The starting design is an 85-residue helical minibinder that lays its fifth helix against a mostly helical face of the target, a DUF2470 domain-containing protein from Actinomycetota. All structures and binding outcomes here are computed, and none has been measured in an experiment.

Target sequence: MSPSNPFSPEVVAAVTAHMNGDHPEDTLLICRALGGQPEATAARMTGLDGDGGDYAVTVDGTEHAVRVPWARPLTERAQIRAEVVRMYQESCDRLGVTPRGRH

Starting design: MTLVAKAYVRRRRRGISWEEAAEQALREASREELEAFFAASPSSEAAELRERYIANGGKLTDPKLLSDLSDYLADEVAMYEAKHQ

Backbone model:
Amino acid sequence: MSPSNPFSPEVVAAVTAHMNGDHPEDTLLICRALGGQPEATAARMTGLDGDGGDYAVTVDGTEHAVRVPWARPLTERAQIRAEVVRMYQESCDRLGVTPRGRH
Amino acid sequence: MTLVAKAYVRRRRRGISWEEAAEQALREASREELEAFFAASPSSEAAELRERYIANGGKLTDPKLLSDLSDYLADEVAMYEAKHQ
Repeated sequence: MSPSNPFSPEVVAAVTAHMNGDHPEDTLLICRALGGQPEATAARMTGLDGDGGDYAVTVDGTEHAVRVPWARPLTERAQIRAEVVRMYQESCDRLGVTPRGRH
Repeated sequence: MTLVAKAYVRRRRRGISWEEAAEQALREASREELEAFFAASPSSEAAELRERYIANGGKLTDPKLLSDLSDYLADEVAMYEAKHQ
């Protein structure tokens, strides 16, 4: 396995489980706007490292891998938190979606 | 938003670091408040953290558990606030 990933398997599992369990719609927006997949109908996070996130994206019933780079290299879990929020907000801006939920 | 999350946000608004705010909010929370916090999330991460909390005797004396739970709390609040401005 690559020794260059600053995030342990436990951190990767925790972040992906959190995003997929609590924020699947946010993940789809990110993949549509920043992952170059505007026609995606589903997305899930499959992994991450210091340079970006890995996603499985469904387009026209077919799933394929998509990589979305971070704006800068990350080395700490708190930086993933901040970057995912930034990516979500940027994705909402690009797609014309209000960043708040229903209210 | 749970009482644990509210306690965290209150400290953040006072300028306390995210690490200290999370630790303080978690340490002051009752077991009932922590159980409500775990129950608010359907994620497997929340379920796993709860199991570790129970295995630690319902205490946050294990520094790794406290650290992991602090990260989870901060992550949840960050996404909540991004959506509910």

Residues belong to the binder unless marked as the target's. Along helix 5, D71, A74, D75 and A78 gather around target R81, while Y72 and E76 meet target H18. Toward the end of the helix, M79 and A82 rest on target V85, and K83 pairs with target D26. Elsewhere, W18 lies against target A78, S41 hydrogen-bonds to target D22, and E45 forms a salt bridge with target R77.

The first mutant combines W18I in helix 2 with A78E in helix 5, replacing the residues that lie against target A78 and target R81, respectively. It ranks worse than the starting design and has no reliable pose. A smaller side chain at 18 may cover the target less well, but the glutamate could also be responsible.

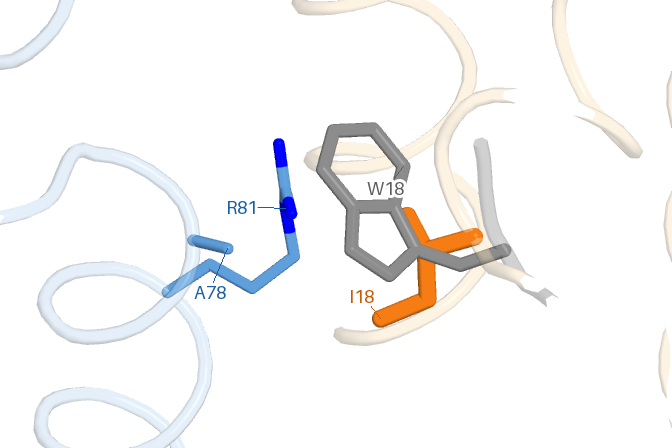
W18I beside target A78 and R81, with the old side chain in gray, the new one in orange and target residues in blue. Each close-up shows one of several predicted models, with close polar atoms joined by dashes; the description keeps to bonds found in a majority of the models.

W18L comes with K83A. Besides pairing with target D26, the lysine hydrogen-bonds to target H23 and lies along target Y88 and R100. Predicted binding is reduced. The placement is uncertain, though alanine can supply neither the charge nor the long chain those contacts use.

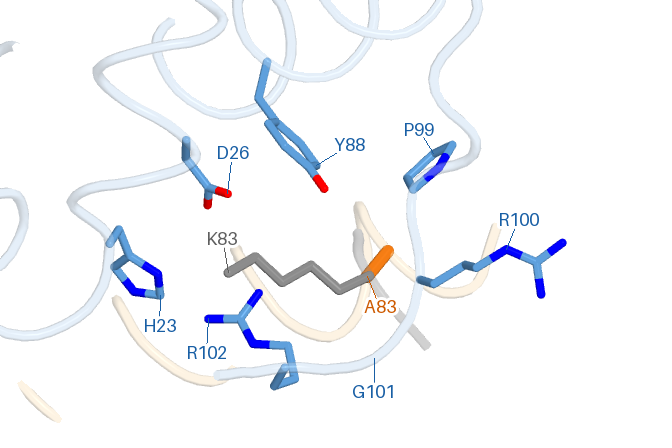
K83A among target H23, D26, Y88 and R100.

A82Q and K83Q alter the neighbours that touch target V85 and D26. This mutant underperforms in silico, with no dependable model of the complex. Glutamine cannot form the lysine's salt bridge and may be too bulky at 82.

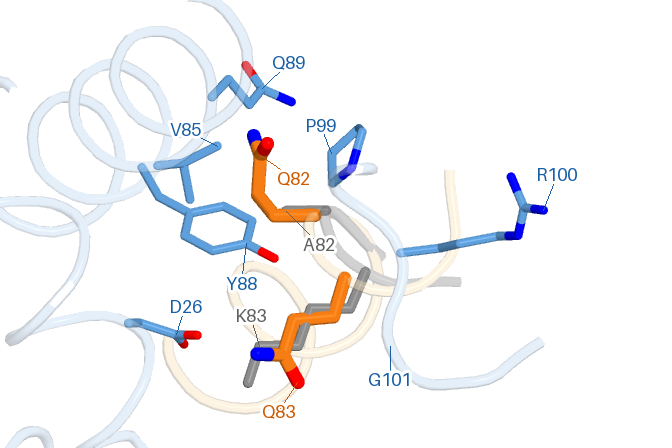
A82Q and K83Q laid onto the starting pose, near target D26, V85 and Y88.

D71E lengthens an acid that contacts target R77 and R81, and M79W enlarges a side chain resting on target H23, D26 and V85. The pair ranks lower. Without a trustworthy pose, the contacts cannot show which mutation is responsible.

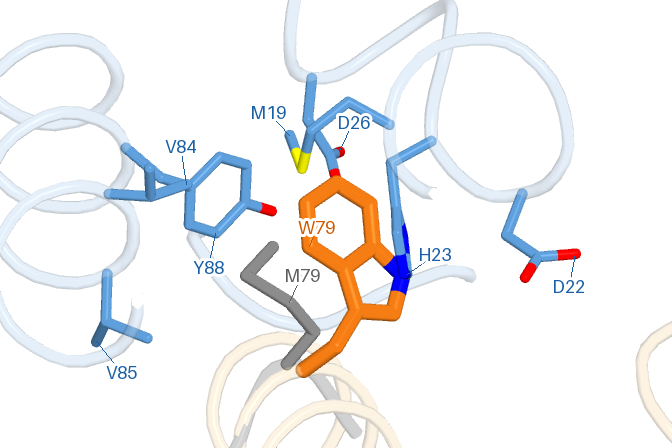
M79W overlaid on the starting pose, with target H23, D26, V85 and Y88.

D75V and E76K replace two acids, the first paired with target R77 and R81, the second hydrogen-bonded to target H18 and H23. Predicted affinity decreases, and the starting design remains the working design. No clear pose emerges, but a less negative helix plausibly suits the target's arginines less well.

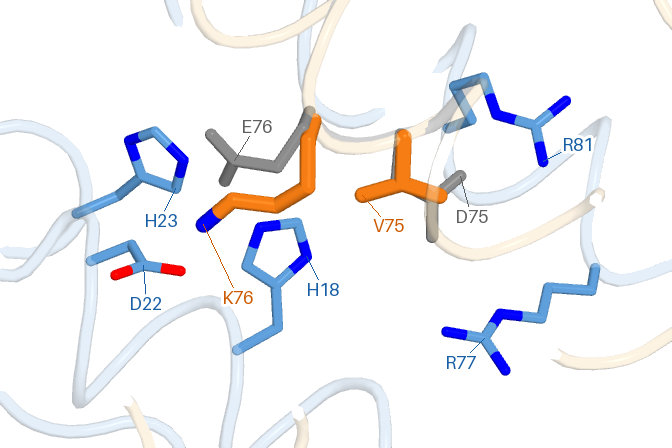
D75V and E76K placed on the starting pose, facing target H18, H23, R77 and R81.

Y72H changes the tyrosine that leans on target H18, and M79W again replaces the methionine at target H23, D26 and V85. Predicted binding is greatly improved, and both mutations enter the working design. W79 keeps the methionine's partners and adds target M19, V84 and Y88, while H72 makes no lasting contact. E45 gains a hydrogen bond to target H18, although S41 loses its bond to target D22 and D75 its salt bridge with target R77. The broad indole probably fills this largely hydrophobic patch better. However, M79W ranks lower when paired with D71E, so the accompanying mutation matters and tryptophan cannot take sole credit.

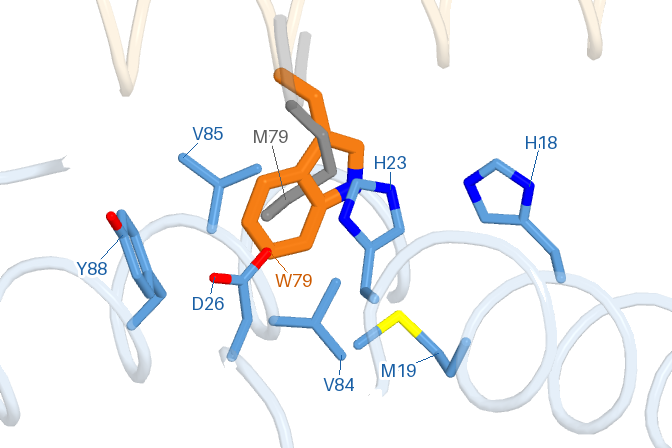
M79W among target M19, H23, D26, V84, V85 and Y88.

A40S, in helix 3, and P42R, in the following loop, change residues with no consistent target contact. The mutant ranks far higher and becomes the working design. S40 stays off the target, but R42 makes a backbone hydrogen bond with target D22, and S41 regains its own bond there. W18 now reaches target R81, and E45 trades its bond to target H18 for contact with target A14. Proline has no backbone NH, so replacing it may let the loop engage the aspartate, although neither mutation is tested alone.

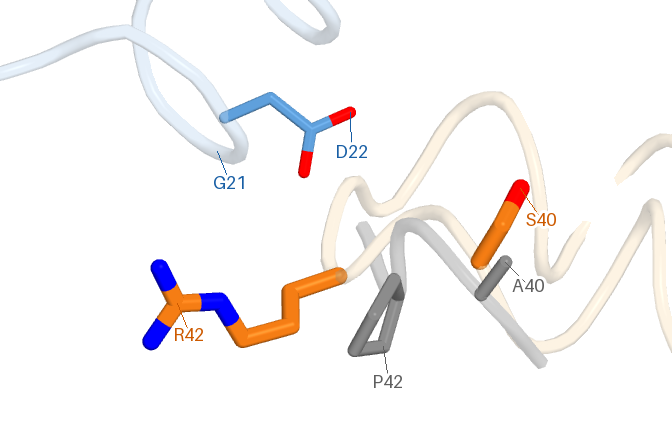
P42R and A40S near target G21 and D22, with the old binder laid onto the new pose.

R42T and S43N alter the same loop, where R42 bonds to target D22 and S43 grazes target A17, H18, G21 and D22. Predicted affinity decreases sharply. T42 keeps the backbone bond, both new residues add hydrogen bonds to target D22, and N43 settles against target H18 and G21. These gains do not explain the result, though W18 does lose touch with target R81.

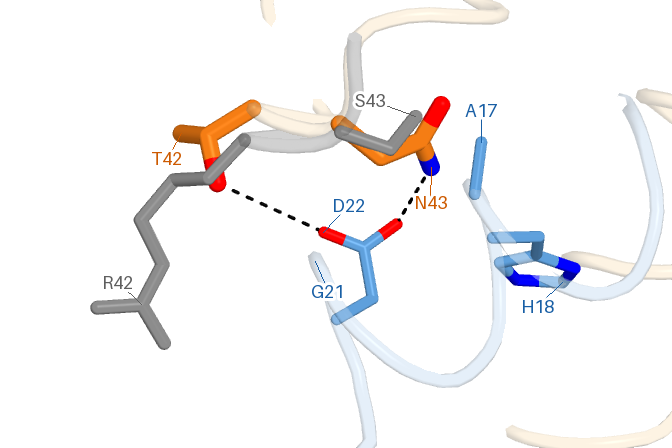
R42T and S43N beside target A17, H18, G21 and D22.

K83R replaces the lysine that pairs with target D26 and lies on target Y88 and R100, while H84L changes a loop residue that brushes target G101. This mutant ranks far worse. R83 keeps the salt bridge and hydrogen-bonds to target H23, but gives up the lysine's packing, and L84 only skims target R100. Positive charge alone may not be enough at 83.

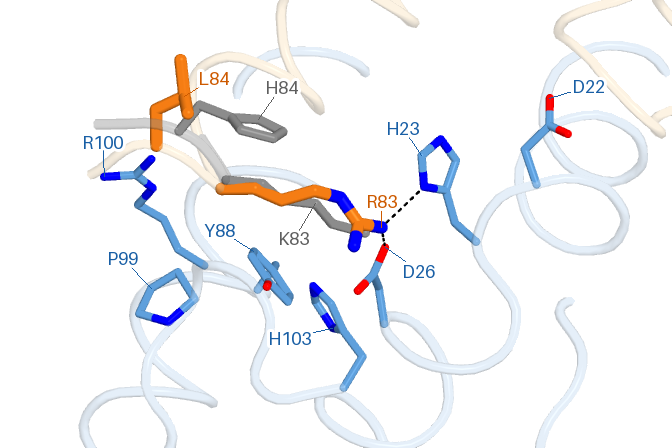
K83R and H84L with target H23, D26, Y88 and R100.

S41K and S43F put large side chains in place of two loop serines, one bonded to target D22 and the other in light contact nearby. Predicted binding is strongly reduced. K41 finds no stable partner, F43 hardly meets the target, and R42 loses its backbone bond to target D22. The loop probably needs small residues here to sit close.

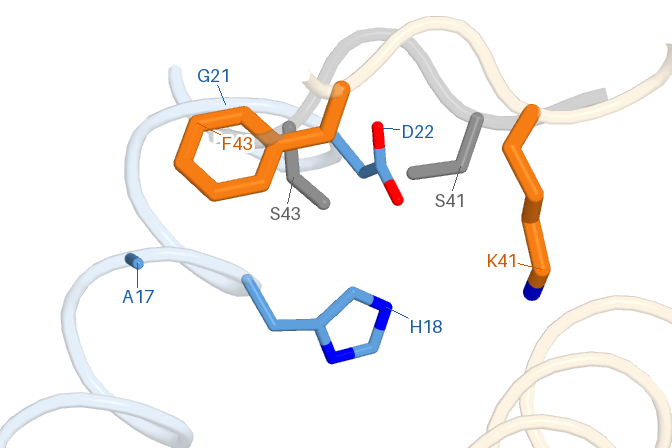
S41K and S43F next to target A17, H18, G21 and D22.

R42A shortens the loop residue bonded to target D22, and D71W replaces an acid paired with target R81. The result ranks far lower, and the binder cannot be placed with confidence. Exchanging a compact, charged partner of that arginine for a bulky ring is one likely cost.

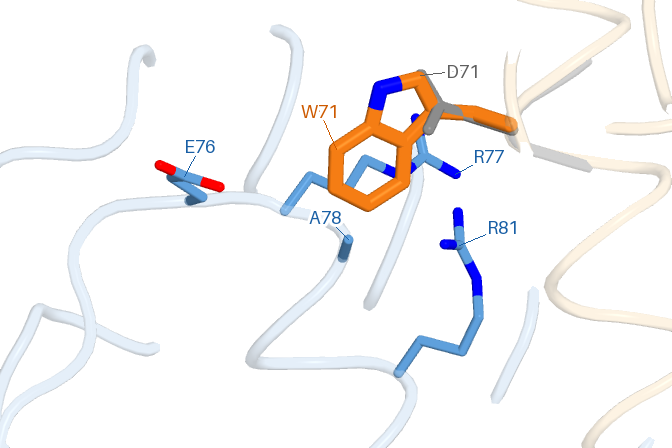
D71W laid onto the working design's pose, near target R77, A78 and R81.

D71E extends the acid at target R77 and R81, while W79F puts a smaller ring on the patch around target M19, V84 and V85. The mutant underperforms the working design in silico. E71 forms salt bridges with both arginines and F79 touches the same residues as tryptophan, so the contacts explain little. Phenylalanine may fill the space less fully, and W18 also slips off target R81.

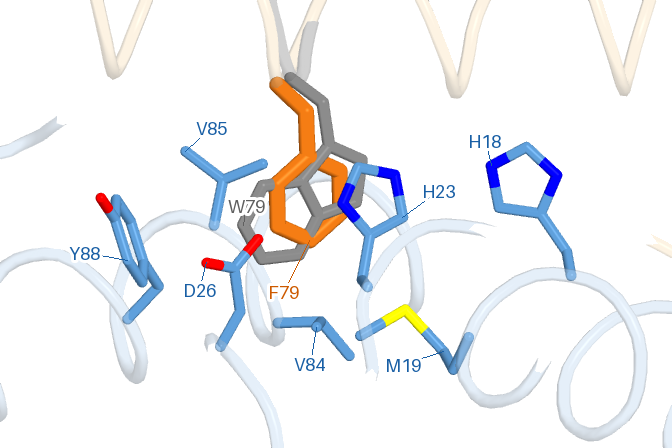
W79F among target M19, H23, V84, V85 and Y88.

R42K and K83R exchange basic side chains at the positions that engage target D22 and D26. Predicted affinity decreases steeply. K42 retains the backbone bond, and R83 keeps both salt bridge and packing while adding a hydrogen bond to target H23. Its charge sits close to target R100, however, which may be repulsive, and the contact between W18 and target R81 is lost.

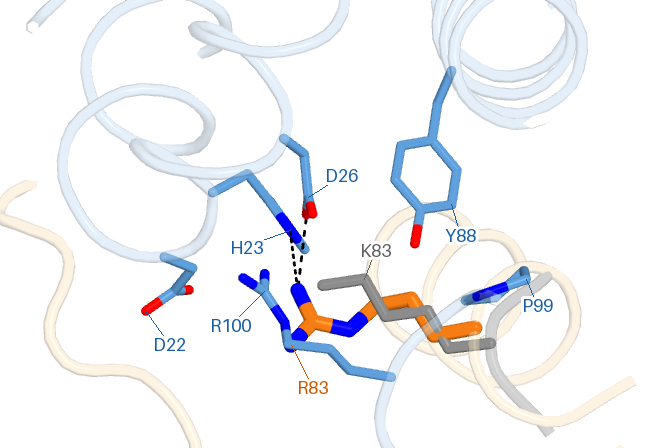
K83R beside target H23, D26, Y88 and R100.

W18N removes the ring covering target A78 and R81, and S43R enlarges the serine that skirts target H18 and D22. This combination ranks much worse and yields no convincing pose. Lost aromatic packing and a crowded loop are both plausible causes.

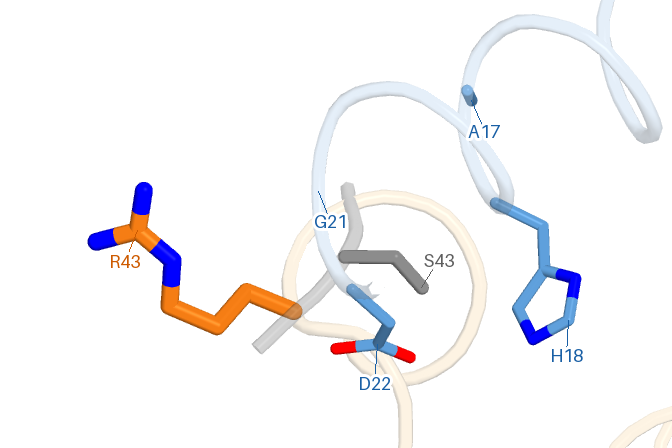
S43R overlaid on the working design's pose, with target A17, H18, G21 and D22.

D71E and D75P change the two aspartates facing target R77 and R81. Predicted binding is heavily reduced, and the bound arrangement is unclear. Proline removes a charge and tends to break helices, so it may distort the main binding surface.

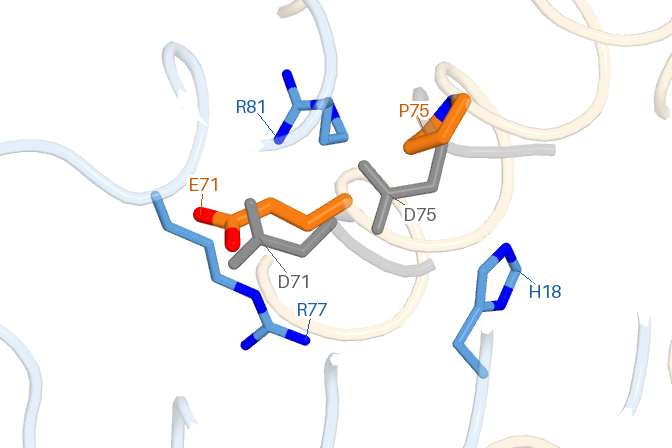
D71E and D75P with target H18, R77 and R81.

W18D and A74D place acids at two positions that lie against target R81, with the tryptophan also covering target A78. The mutant underperforms by a wide margin in silico. D74 forms a salt bridge with target R81, but D18 has no sustained contact. The extra ion pair apparently cannot make up for the missing ring.

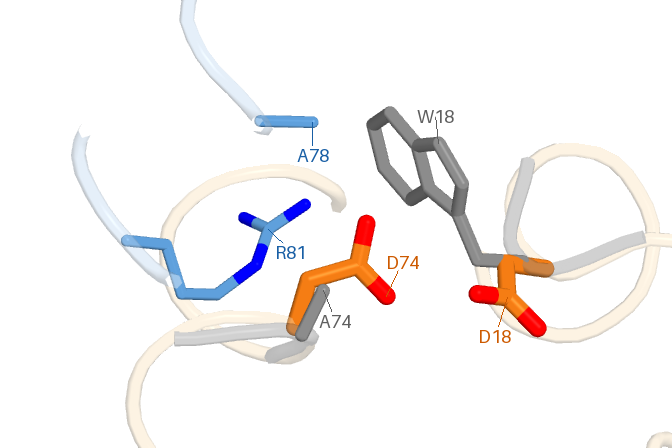
W18D and A74D near target A78 and R81.

K64S removes a helix 5 salt bridge with target E10, and H72D replaces a histidine that only grazes target H18. Predicted binding is essentially unchanged, and the working design is kept. Neither new residue holds a target contact. W18 moves from target A78 to target A82, E19 pairs with target R81, and D68 no longer sits near the like charge of target E10. Either the lost salt bridge matters little or these adjustments offset it.

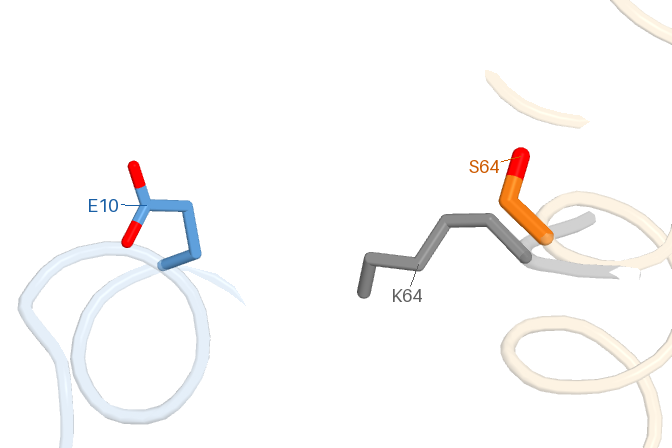
K64S beside target E10.

E45M replaces the helix 4 acid that rests on target A14 and pairs with target R77, and W79H changes the ring spanning target M19, V84, V85 and Y88. The mutant ranks far lower, with its pose unresolved. Methionine cannot keep the salt bridge, and a smaller, more polar histidine probably suits the hydrophobic patch poorly.

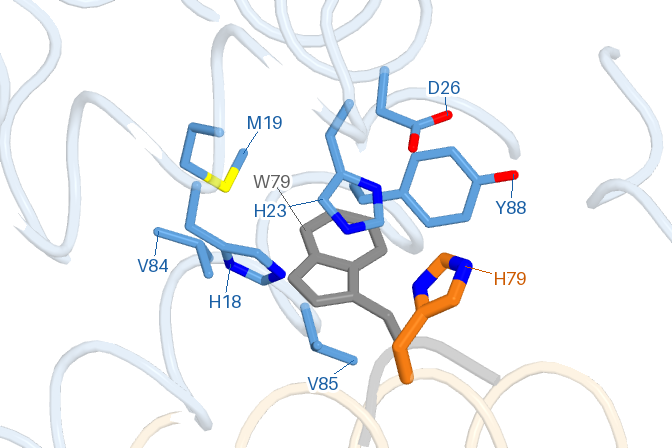
W79H placed on the working design's pose, among target M19, V84, V85 and Y88.

R42T and A74E alter the loop residue bonded to target D22 and the alanine tucked against target R81. Predicted affinity decreases greatly. T42 adds hydrogen bonds to target D22 and the backbone of target G21, but the binder shifts. E74 makes no persistent contact, W18 leaves target A78 and R81, and E45 leaves target A14. Glutamate may be too long for this close approach, though R42T also appears in an earlier mutant that ranks far lower.

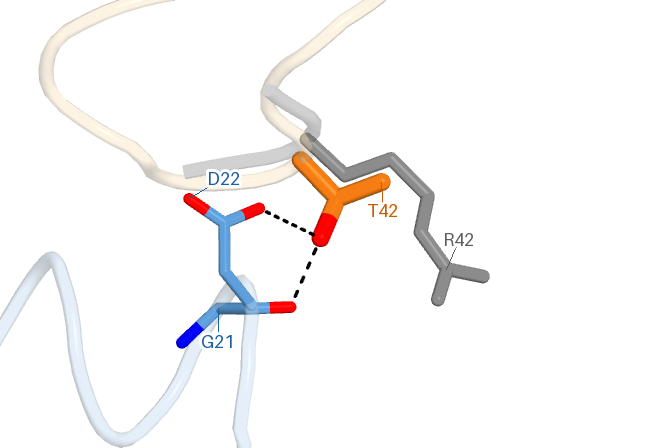
R42T with target G21 and D22.

The best design overall carries A40S, P42R, Y72H and M79W. It ranks far better than the start, and its interface is predicted with confidence.

Final design: MTLVAKAYVRRRRRGISWEEAAEQALREASREELEAFFASSRSSEAAELRERYIANGGKLTDPKLLSDLSDHLADEVAWYEAKHQ

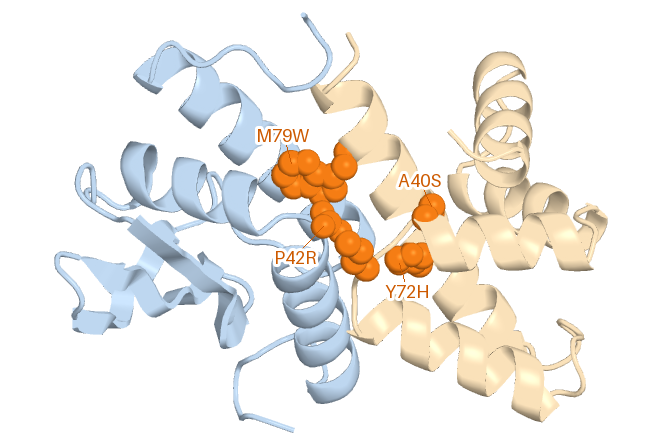
The whole final complex, with the target in pale blue, the binder in pale orange and the side chains that differ from the start as orange spheres.

Against this target, the predictions favor a helix that combines hydrophobic packing with well-placed charges. Position 79 does best with a large aromatic ring, tryptophan, spread over target M19, H23, V84, V85 and Y88. Lysine at 83 pairs with target D26 while lying along target Y88 and R100. Target R77 and R81 call for acids at 45, 71 and 75, with alanines at 74 and 78 and tryptophan at 18 closing around target R81. In the loop, the favored arrangement is serine at 41 and 43 with arginine at 42, which lets S41 and the backbone of R42 hydrogen-bond to target D22. Positions 64 and 72 appear more tolerant.

The predictions disfavor shrinking W18 or W79, replacing K83 even with arginine, enlarging the loop serines, putting acids at 74 or 78, and altering the aspartates at 71 and 75. Because every mutant carries two mutations, these preferences are inferences from pairs. Added hydrogen bonds and salt bridges do not by themselves improve predicted binding, particularly when existing packing is lost.